Engineer: The target is a DUF4258 domain-containing protein, possibly just one domain of it: MSKIQKIRQKIIDKDYYISSHAEDEMLDDKLERADIKNAILKGKIVKKFTEDVRGTRYRIEGTARDDRIIHIICRYREDGSLIIITAYALTEEI

The starting design is a 66-residue minibinder: SAQAELDRDIRWLIRELQKEIAGAKARRARARRRGAGPQDPEIRRLTAQILRNQRLIGRKRADLAQ

Here is the predicted structure of the unmutated complex.
């Protein structure tokens, strides 16, 4: 499986967590868990961060259910579950 | 602990957002040297990226202060 397919499988299997930081950001941007899932299931990896010896982090770009573009940064925990560290909408560009 | 891991993640994200700001500022300076004006699409995209990253850093710093 590709990197994005493995991440999507964690969402499907409910083997993931949303950090308290990401939950606060979601409140600020009016994003719900369903929006995070939609963006991961339909989105793509736009950046891999490979410099940390504790594992690769991924930035995913996808859309909320209302079509706002969102970014999600995630990594694997030591137990293999996924953690969503941050999630936010790209509101206005200029 | 889980909180300590999250704090390390947030500090790491701040550093990455700062690197992106620096890169965007450098790219913007190069575009300006080539004659791009303030309405140039690349200038506008890079300016938006800088501002967004600054706001995200502020949000993350506020979280760490709690």
């Amino acid at each position: 499986m590709s990197k994005i397919q493995k991440i999507r499988q964690k969402i499907i299997d409910k083997d993931y967590y949303i950090s308290s930081h990401a939950e606060d950001e979601m409140l600020d941007d009016k994003l719900e868990r369903a929006d995070i899932k939609n963006a991961i299931l339909k989105g793509k990896i736009v950046k891999k961060f490979t410099e940390d010896v504790r594992g690769t982090r991924y930035r995913i770009e996808g859309t909320a259910r209302d079509d706002r573009i969102i970014h999600i940064i995630c990594r694997y925990r030591e137990d293999g579950s996924l953690i969503i560290i941050t999630a936010y909408a790209l509101t206005e560009e200029i | 602990s889980a909180q300590a891991e999250l704090d390390r993640d947030i500090r790491w994200l701040i550093r990455e957002l700062q690197k992106e700001i620096a890169g965007a500022k450098a790219r913007r300076a190069r575009a300006r040297r080539r004659g791009a004006g303030p309405q140039d699409p690349e200038i506008r995209r890079l300016t938006a990226q800088i501002l967004r990253n600054q706001r995200l850093i502020g949000r993350k710093r506020a979280d760490l202060a709690q």

How does it sit on the target?

Analyst: Every structure and binding outcome here comes from computation rather than measurement. The binder uses two helices. On the first, W12, L13 and E16 rest on a patch of target strands that includes F49, I73 and I85, while D9 and E20 pair with basic target residues. On the second, L56 lies against target Y88, and R59, K60 and D63 face a helical stretch carrying the target's H21, D24, E25, D28 and D29. Both chains have an R59.

Engineer: Does R59W in the binder hurt or help binding?

Analyst: It is predicted to hurt badly. Binder R59 forms salt bridges with target D28 and D29, whereas the neutral tryptophan finds no lasting partner. Binder L6 also loses target S19, and binder K19 loses target E51. This acidic patch probably needs a positive charge opposite it.

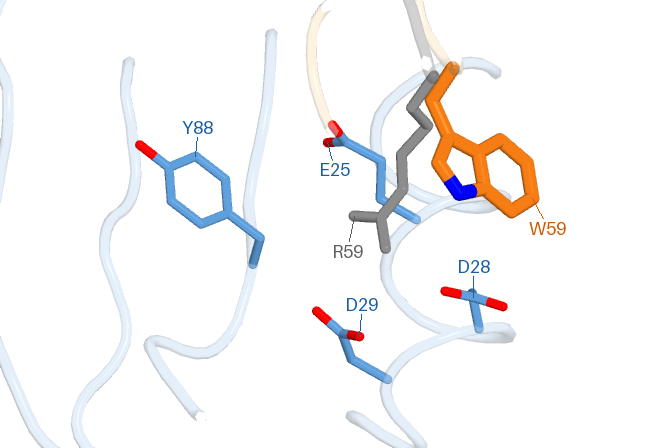
R59W is shown near target D28 and D29, with the old side chain gray, the new one orange and target residues blue. Here and below, any dashes link polar atoms that lie close in one sampled model; a bond that most other predictions lack is treated as absent in the text.

Engineer: Would D9G hurt how the binder sticks?

Analyst: Yes, it's predicted to hurt severely. Binder D9 bridges target R57 and R75 and sits against I85. With glycine, the binder cannot be placed reliably. Losing both salt bridges is a plausible cause, and glycine also tends to loosen helices.

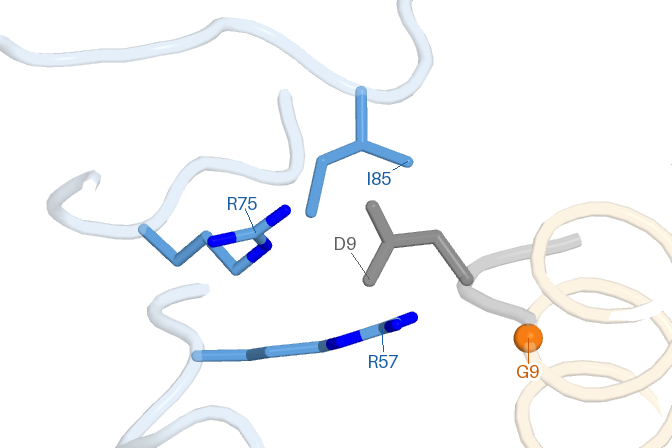
D9G is shown with target R57, R75 and I85.

Engineer: Describe the binding consequence of R59Y.

Analyst: Decline, as modelled. Tyrosine only grazes target D28, where arginine paired with both D28 and D29. A hydroxyl can donate a hydrogen bond, but that seems a poor substitute for a charge.

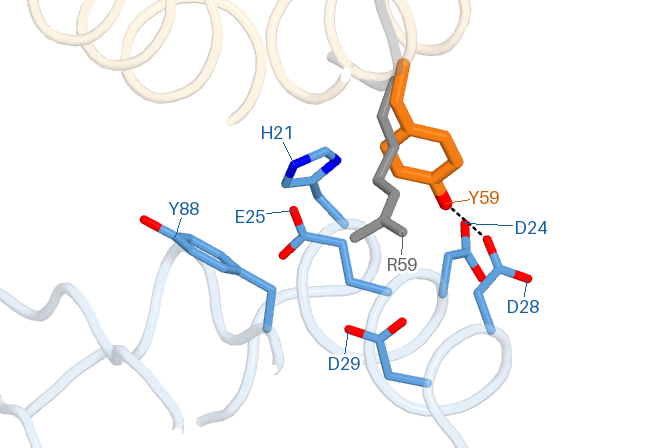
R59Y is shown with target E25, D28, D29 and Y88.

Engineer: True or false: K60R would cost some binding.

Analyst: True, a loss is expected. Arginine keeps lysine's salt bridge to target E25, hydrogen bond to T86 and packing against H21, but drops the hydrogen bond to H21. The design falls behind despite new salt bridges from binder E5 and R55, which suggests lysine's compact tip fits this junction better.

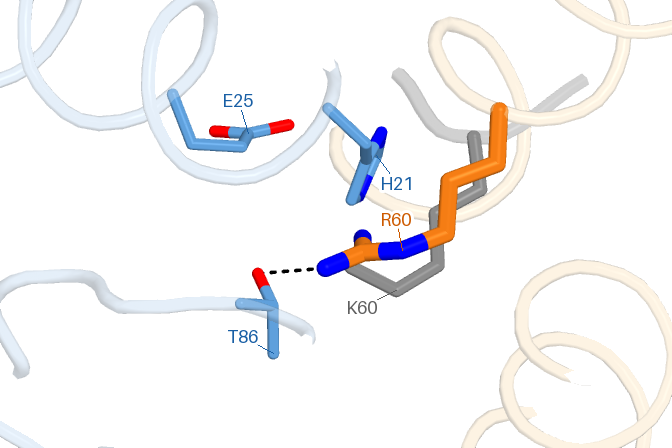
K60R is shown with target H21, E25 and T86.

Engineer: How does E20D affect recognition of the target?

Analyst: Predicted recognition suffers. Binder E20, on the first helix, reaches both K47 and R59 of the target. Aspartate has the same charge but is one carbon shorter and holds only target R59, so reach appears to matter.

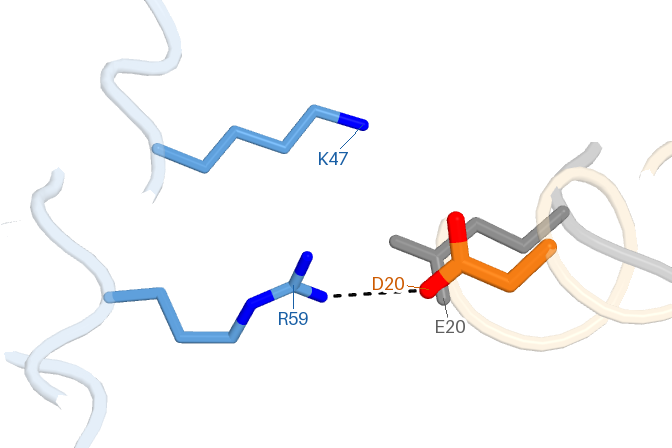
E20D is shown with target K47 and R59.

Engineer: Does E20Y help or hurt?

Analyst: It hurts, by prediction. Both salt bridges go, tyrosine settles against nothing, and binder K19 loses its pairing with target E51. Length without a negative charge seems insufficient.

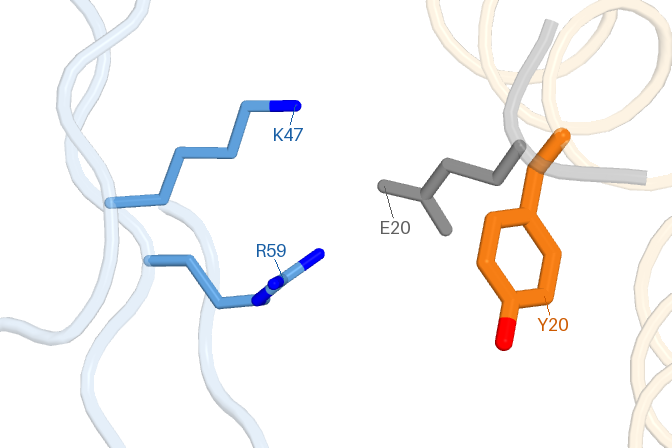
E20Y is shown with target K47 and R59.

Engineer: Would L13W weaken the binder's hold?

Analyst: Yes, it should weaken it greatly. Binder L13 nestles against target I73, I85 and T86. Tryptophan keeps I73 and T86 but trades I85 for Y88, and contacts gained by binder E5 and K60 do not compensate. The ring may be too bulky for this spot on the strands.

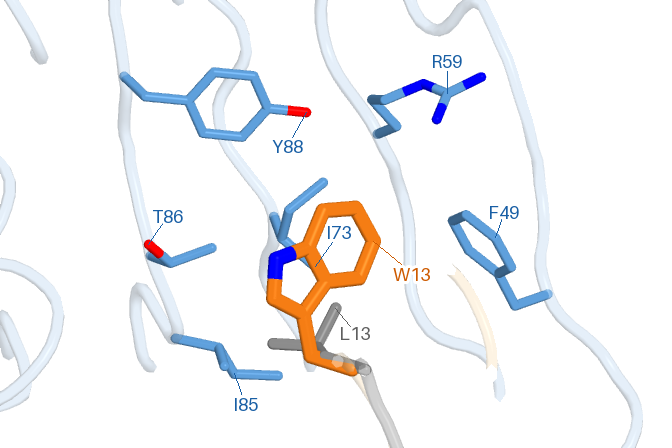
L13W is shown with target I73, I85, T86 and Y88.

Engineer: What is the consequence of R52H, in brief?

Analyst: A predicted decline. Binder R52, on the second helix, leans on target L90, and histidine touches both L90 and Y88. Binder D63 also ends up near the like-charged target E25, which may cost something, but the contacts don't clearly explain the result.

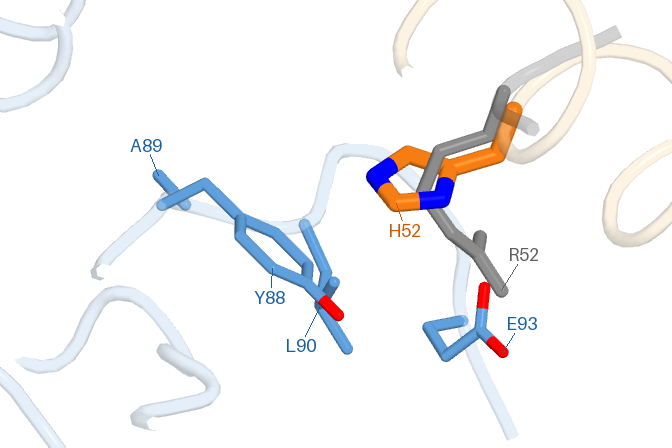
R52H is shown with target Y88 and L90.

Engineer: True or false: R59D would cost the binder some binding.

Analyst: True, the computed binding drops. Aspartate gives up the bridges to target D28 and D29 and makes no stable contact, though binder E5 and R8 gain contacts elsewhere. All three replacements remove the positive charge, the likely common cause, but charge alone doesn't explain why tryptophan fares worst.

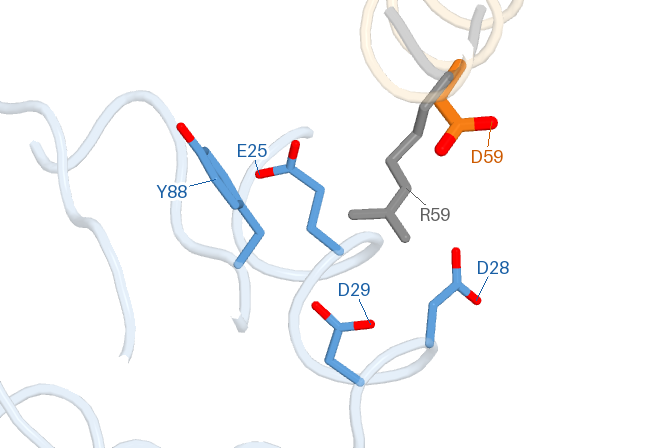
R59D is shown with target E25, D28 and D29.

Engineer: Help me understand what W12F does to recognition.

Analyst: Recognition is predicted to improve. Binder W12 lies against target F49, R57 and I73. Phenylalanine keeps F49 and R57, leaves I73 and picks up the loop residues E51 and D52, while binder R8 comes to rest on target R54. The smaller ring may fit better between strands and loop. This design replaces the start as the current lead.

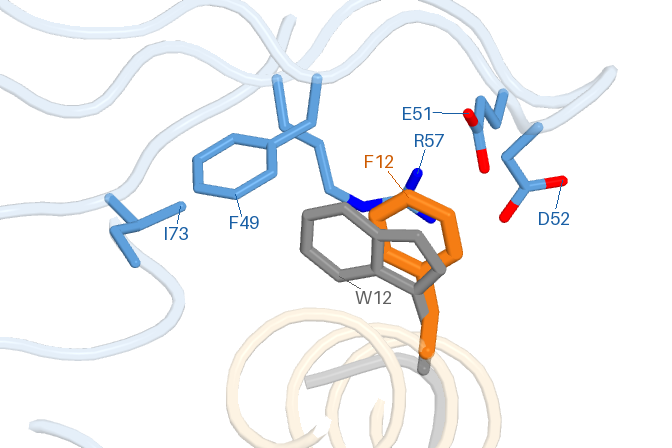
W12F is shown with target F49, E51, D52, R57 and I73.

Engineer: With F12 in place, does L13W hurt or help?

Analyst: It is predicted to hurt heavily. In the current lead, L13 contacts target I73 and I85, and with tryptophan no dependable binding arrangement emerges. Shrinking the neighbouring ring apparently doesn't make room for it.

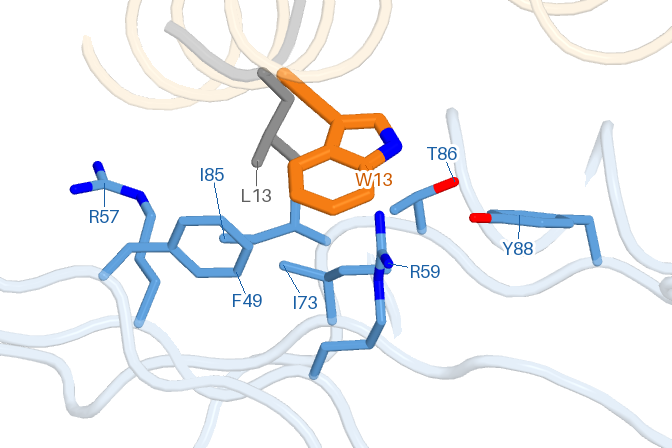
L13W is shown with target F49, I73, I85 and Y88.

Engineer: Would E16K hurt how the binder sticks?

Analyst: Yes, a large loss is expected. Binder E16 rests on target F49, close to the like-charged E51, yet reversing its charge leaves the binder's placement uncertain. Target K47 and R59 are also in this region and might repel a lysine.

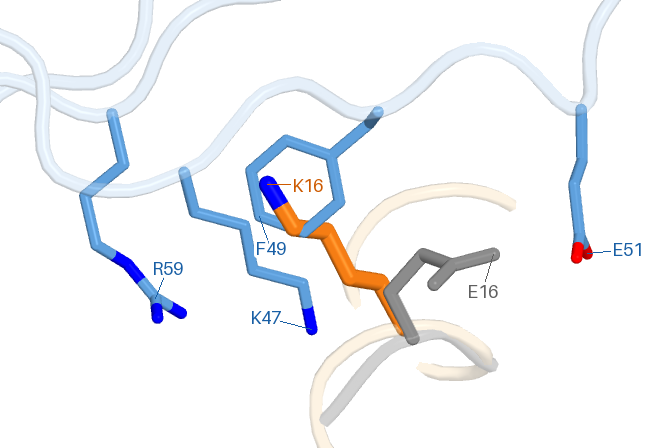
E16K, laid onto the current lead's pose, is shown with target K47, F49, E51 and R59.

Engineer: Sum up the effect of E20H.

Analyst: A steep predicted decline. Histidine is mostly uncharged at neutral pH, so it probably cannot replace glutamate's bridges to target K47 and R59. The modelled complex is too uncertain to show new contacts.

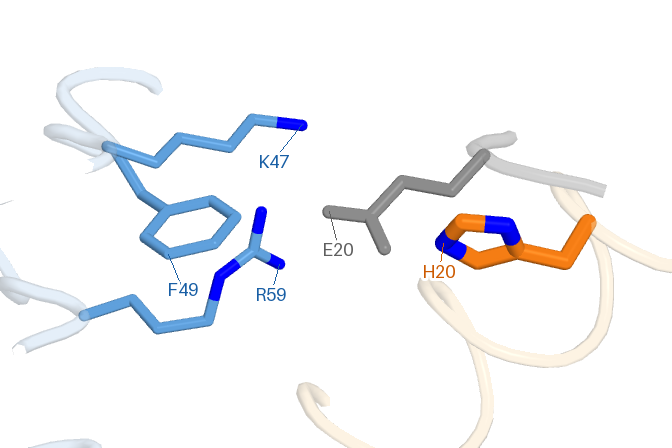
E20H is shown with target K47, F49 and R59.

Engineer: True or false: R44Q would cost some binding.

Analyst: False; binding should stay about the same. Binder R44, on the second helix, touches target I94 in the starting design but has no persistent contact in the current lead. Glutamine has none either, and the mutation is not kept.

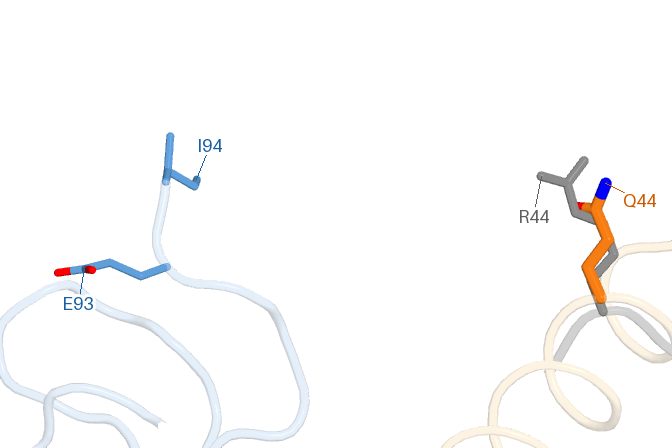
R44Q is shown with target E93 and I94.

Engineer: What does E20F do to recognition?

Analyst: Recognition is predicted to suffer greatly, and the binder has no trustworthy placement. Phenylalanine offers no charge to target K47 and R59. Every replacement for binder E20 points toward a need for a long acidic side chain.

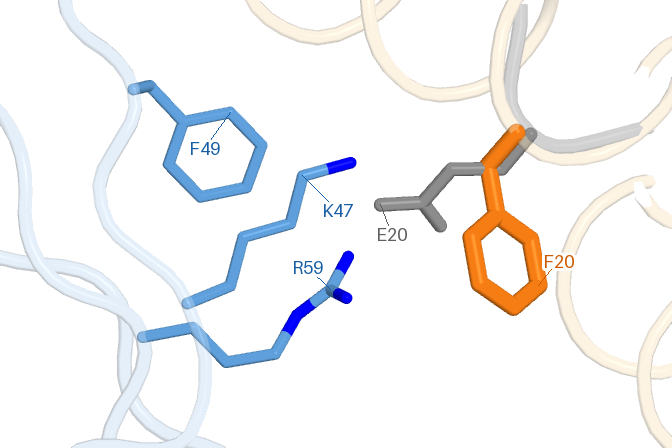
E20F, laid onto the current lead's pose, is shown with target K47, F49 and R59.

Engineer: Does R44M hurt or help?

Analyst: Neither, by prediction. Like arginine, methionine makes no sustained contact with the target, so this position seems to contribute little. The current lead stays.

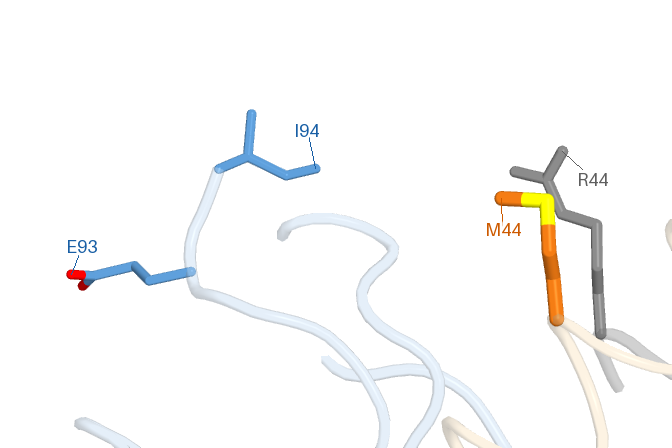
R44M is shown with target E93 and I94.

Engineer: Would E5Y hurt the binder's hold?

Analyst: No, no real effect is expected. Binder E5, early in the first helix, forms a salt bridge with target R75 in the current lead. Tyrosine instead lies against R75 and hydrogen bonds to the backbone of target R54, while binder L13 loses target I85. The gains and losses may cancel, and E5 stays.

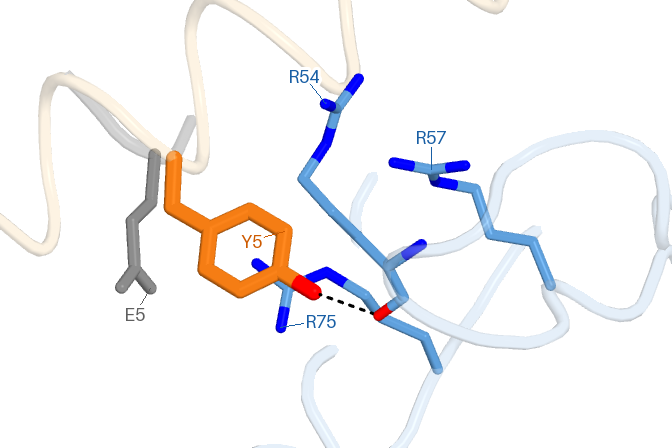
E5Y is shown with target R54, R57 and R75.

Engineer: Describe the consequence of R52T.

Analyst: Improvement, as computed. Where arginine leaned on target L90, threonine sits against Y88 and hydrogen bonds to both the backbone and side chain of T91. Binder R55 also gains a salt bridge to target D29. Histidine reached Y88 too, so the new polar contacts are the likelier explanation. R52T joins W12F in the current lead.

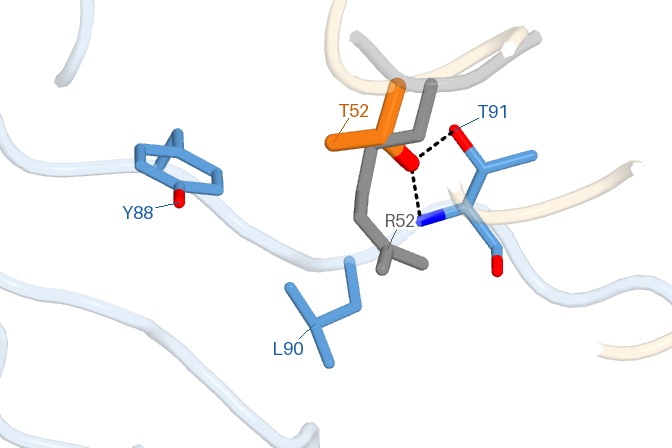
R52T is shown with target Y88, L90 and T91.

Engineer: True or false: D63Y would cost some binding.

Analyst: False; it is predicted to gain binding. Binder D63, near the end of the second helix, touches and hydrogen bonds to target H21 but sits near the acidic D24. Tyrosine lies against target S20 and H21 and hydrogen bonds to S20, so less repulsion and broader packing may both contribute. Binder K60 adds packing against target T86, while T52 loses target Y88 and keeps only its bond to the backbone of T91. The mutation is carried forward.

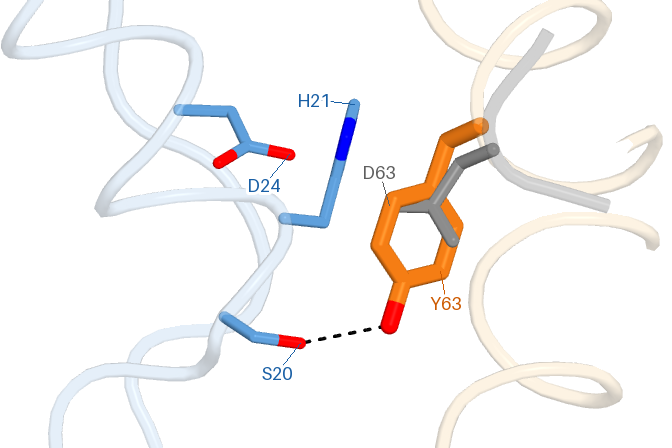
D63Y is shown with target S20, H21 and D24.

Engineer: Which design is best overall?

Analyst: W12F+R52T+D63Y, which ranks far above the start in predicted binding and has a confidently modelled interface. Its sequence is: SAQAELDRDIRFLIRELQKEIAGAKARRARARRRGAGPQDPEIRRLTAQILTNQRLIGRKRAYLAQ

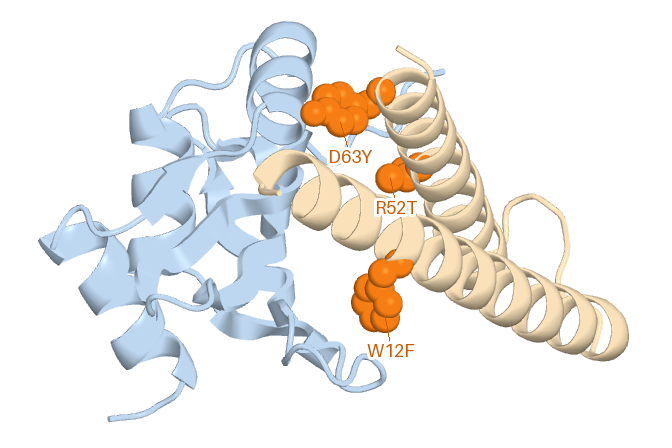
The final complex is shown with the target pale blue, the binder pale orange and the side chains changed by W12F+R52T+D63Y as orange spheres.

Engineer: What does this target want from a binder?

Analyst: The predictions favor matched charges around a modestly sized hydrophobic centre. On the binder's first helix, that means aspartate at 9 for target R57 and R75, and glutamate at 20 to reach target K47 and R59. Between them, phenylalanine at 12 and leucine at 13 cover target F49, I73 and I85, and glutamate is preferred to lysine at 16.

On the second helix, they favor arginine at 59 for target D28 and D29, and lysine at 60 for target H21, E25 and T86. Threonine at 52 suits the target loop at T91, and tyrosine at 63 suits target S20 and H21. Binder positions 5 and 44 tolerate the mutations tried.

They argue against glycine at 9, tryptophan at 13, histidine at 52, a shorter or uncharged side chain at 20, and removing the positive charge at 59. Even E20D and K60R, which preserve charge, lower predicted binding, so length and shape appear to count as well.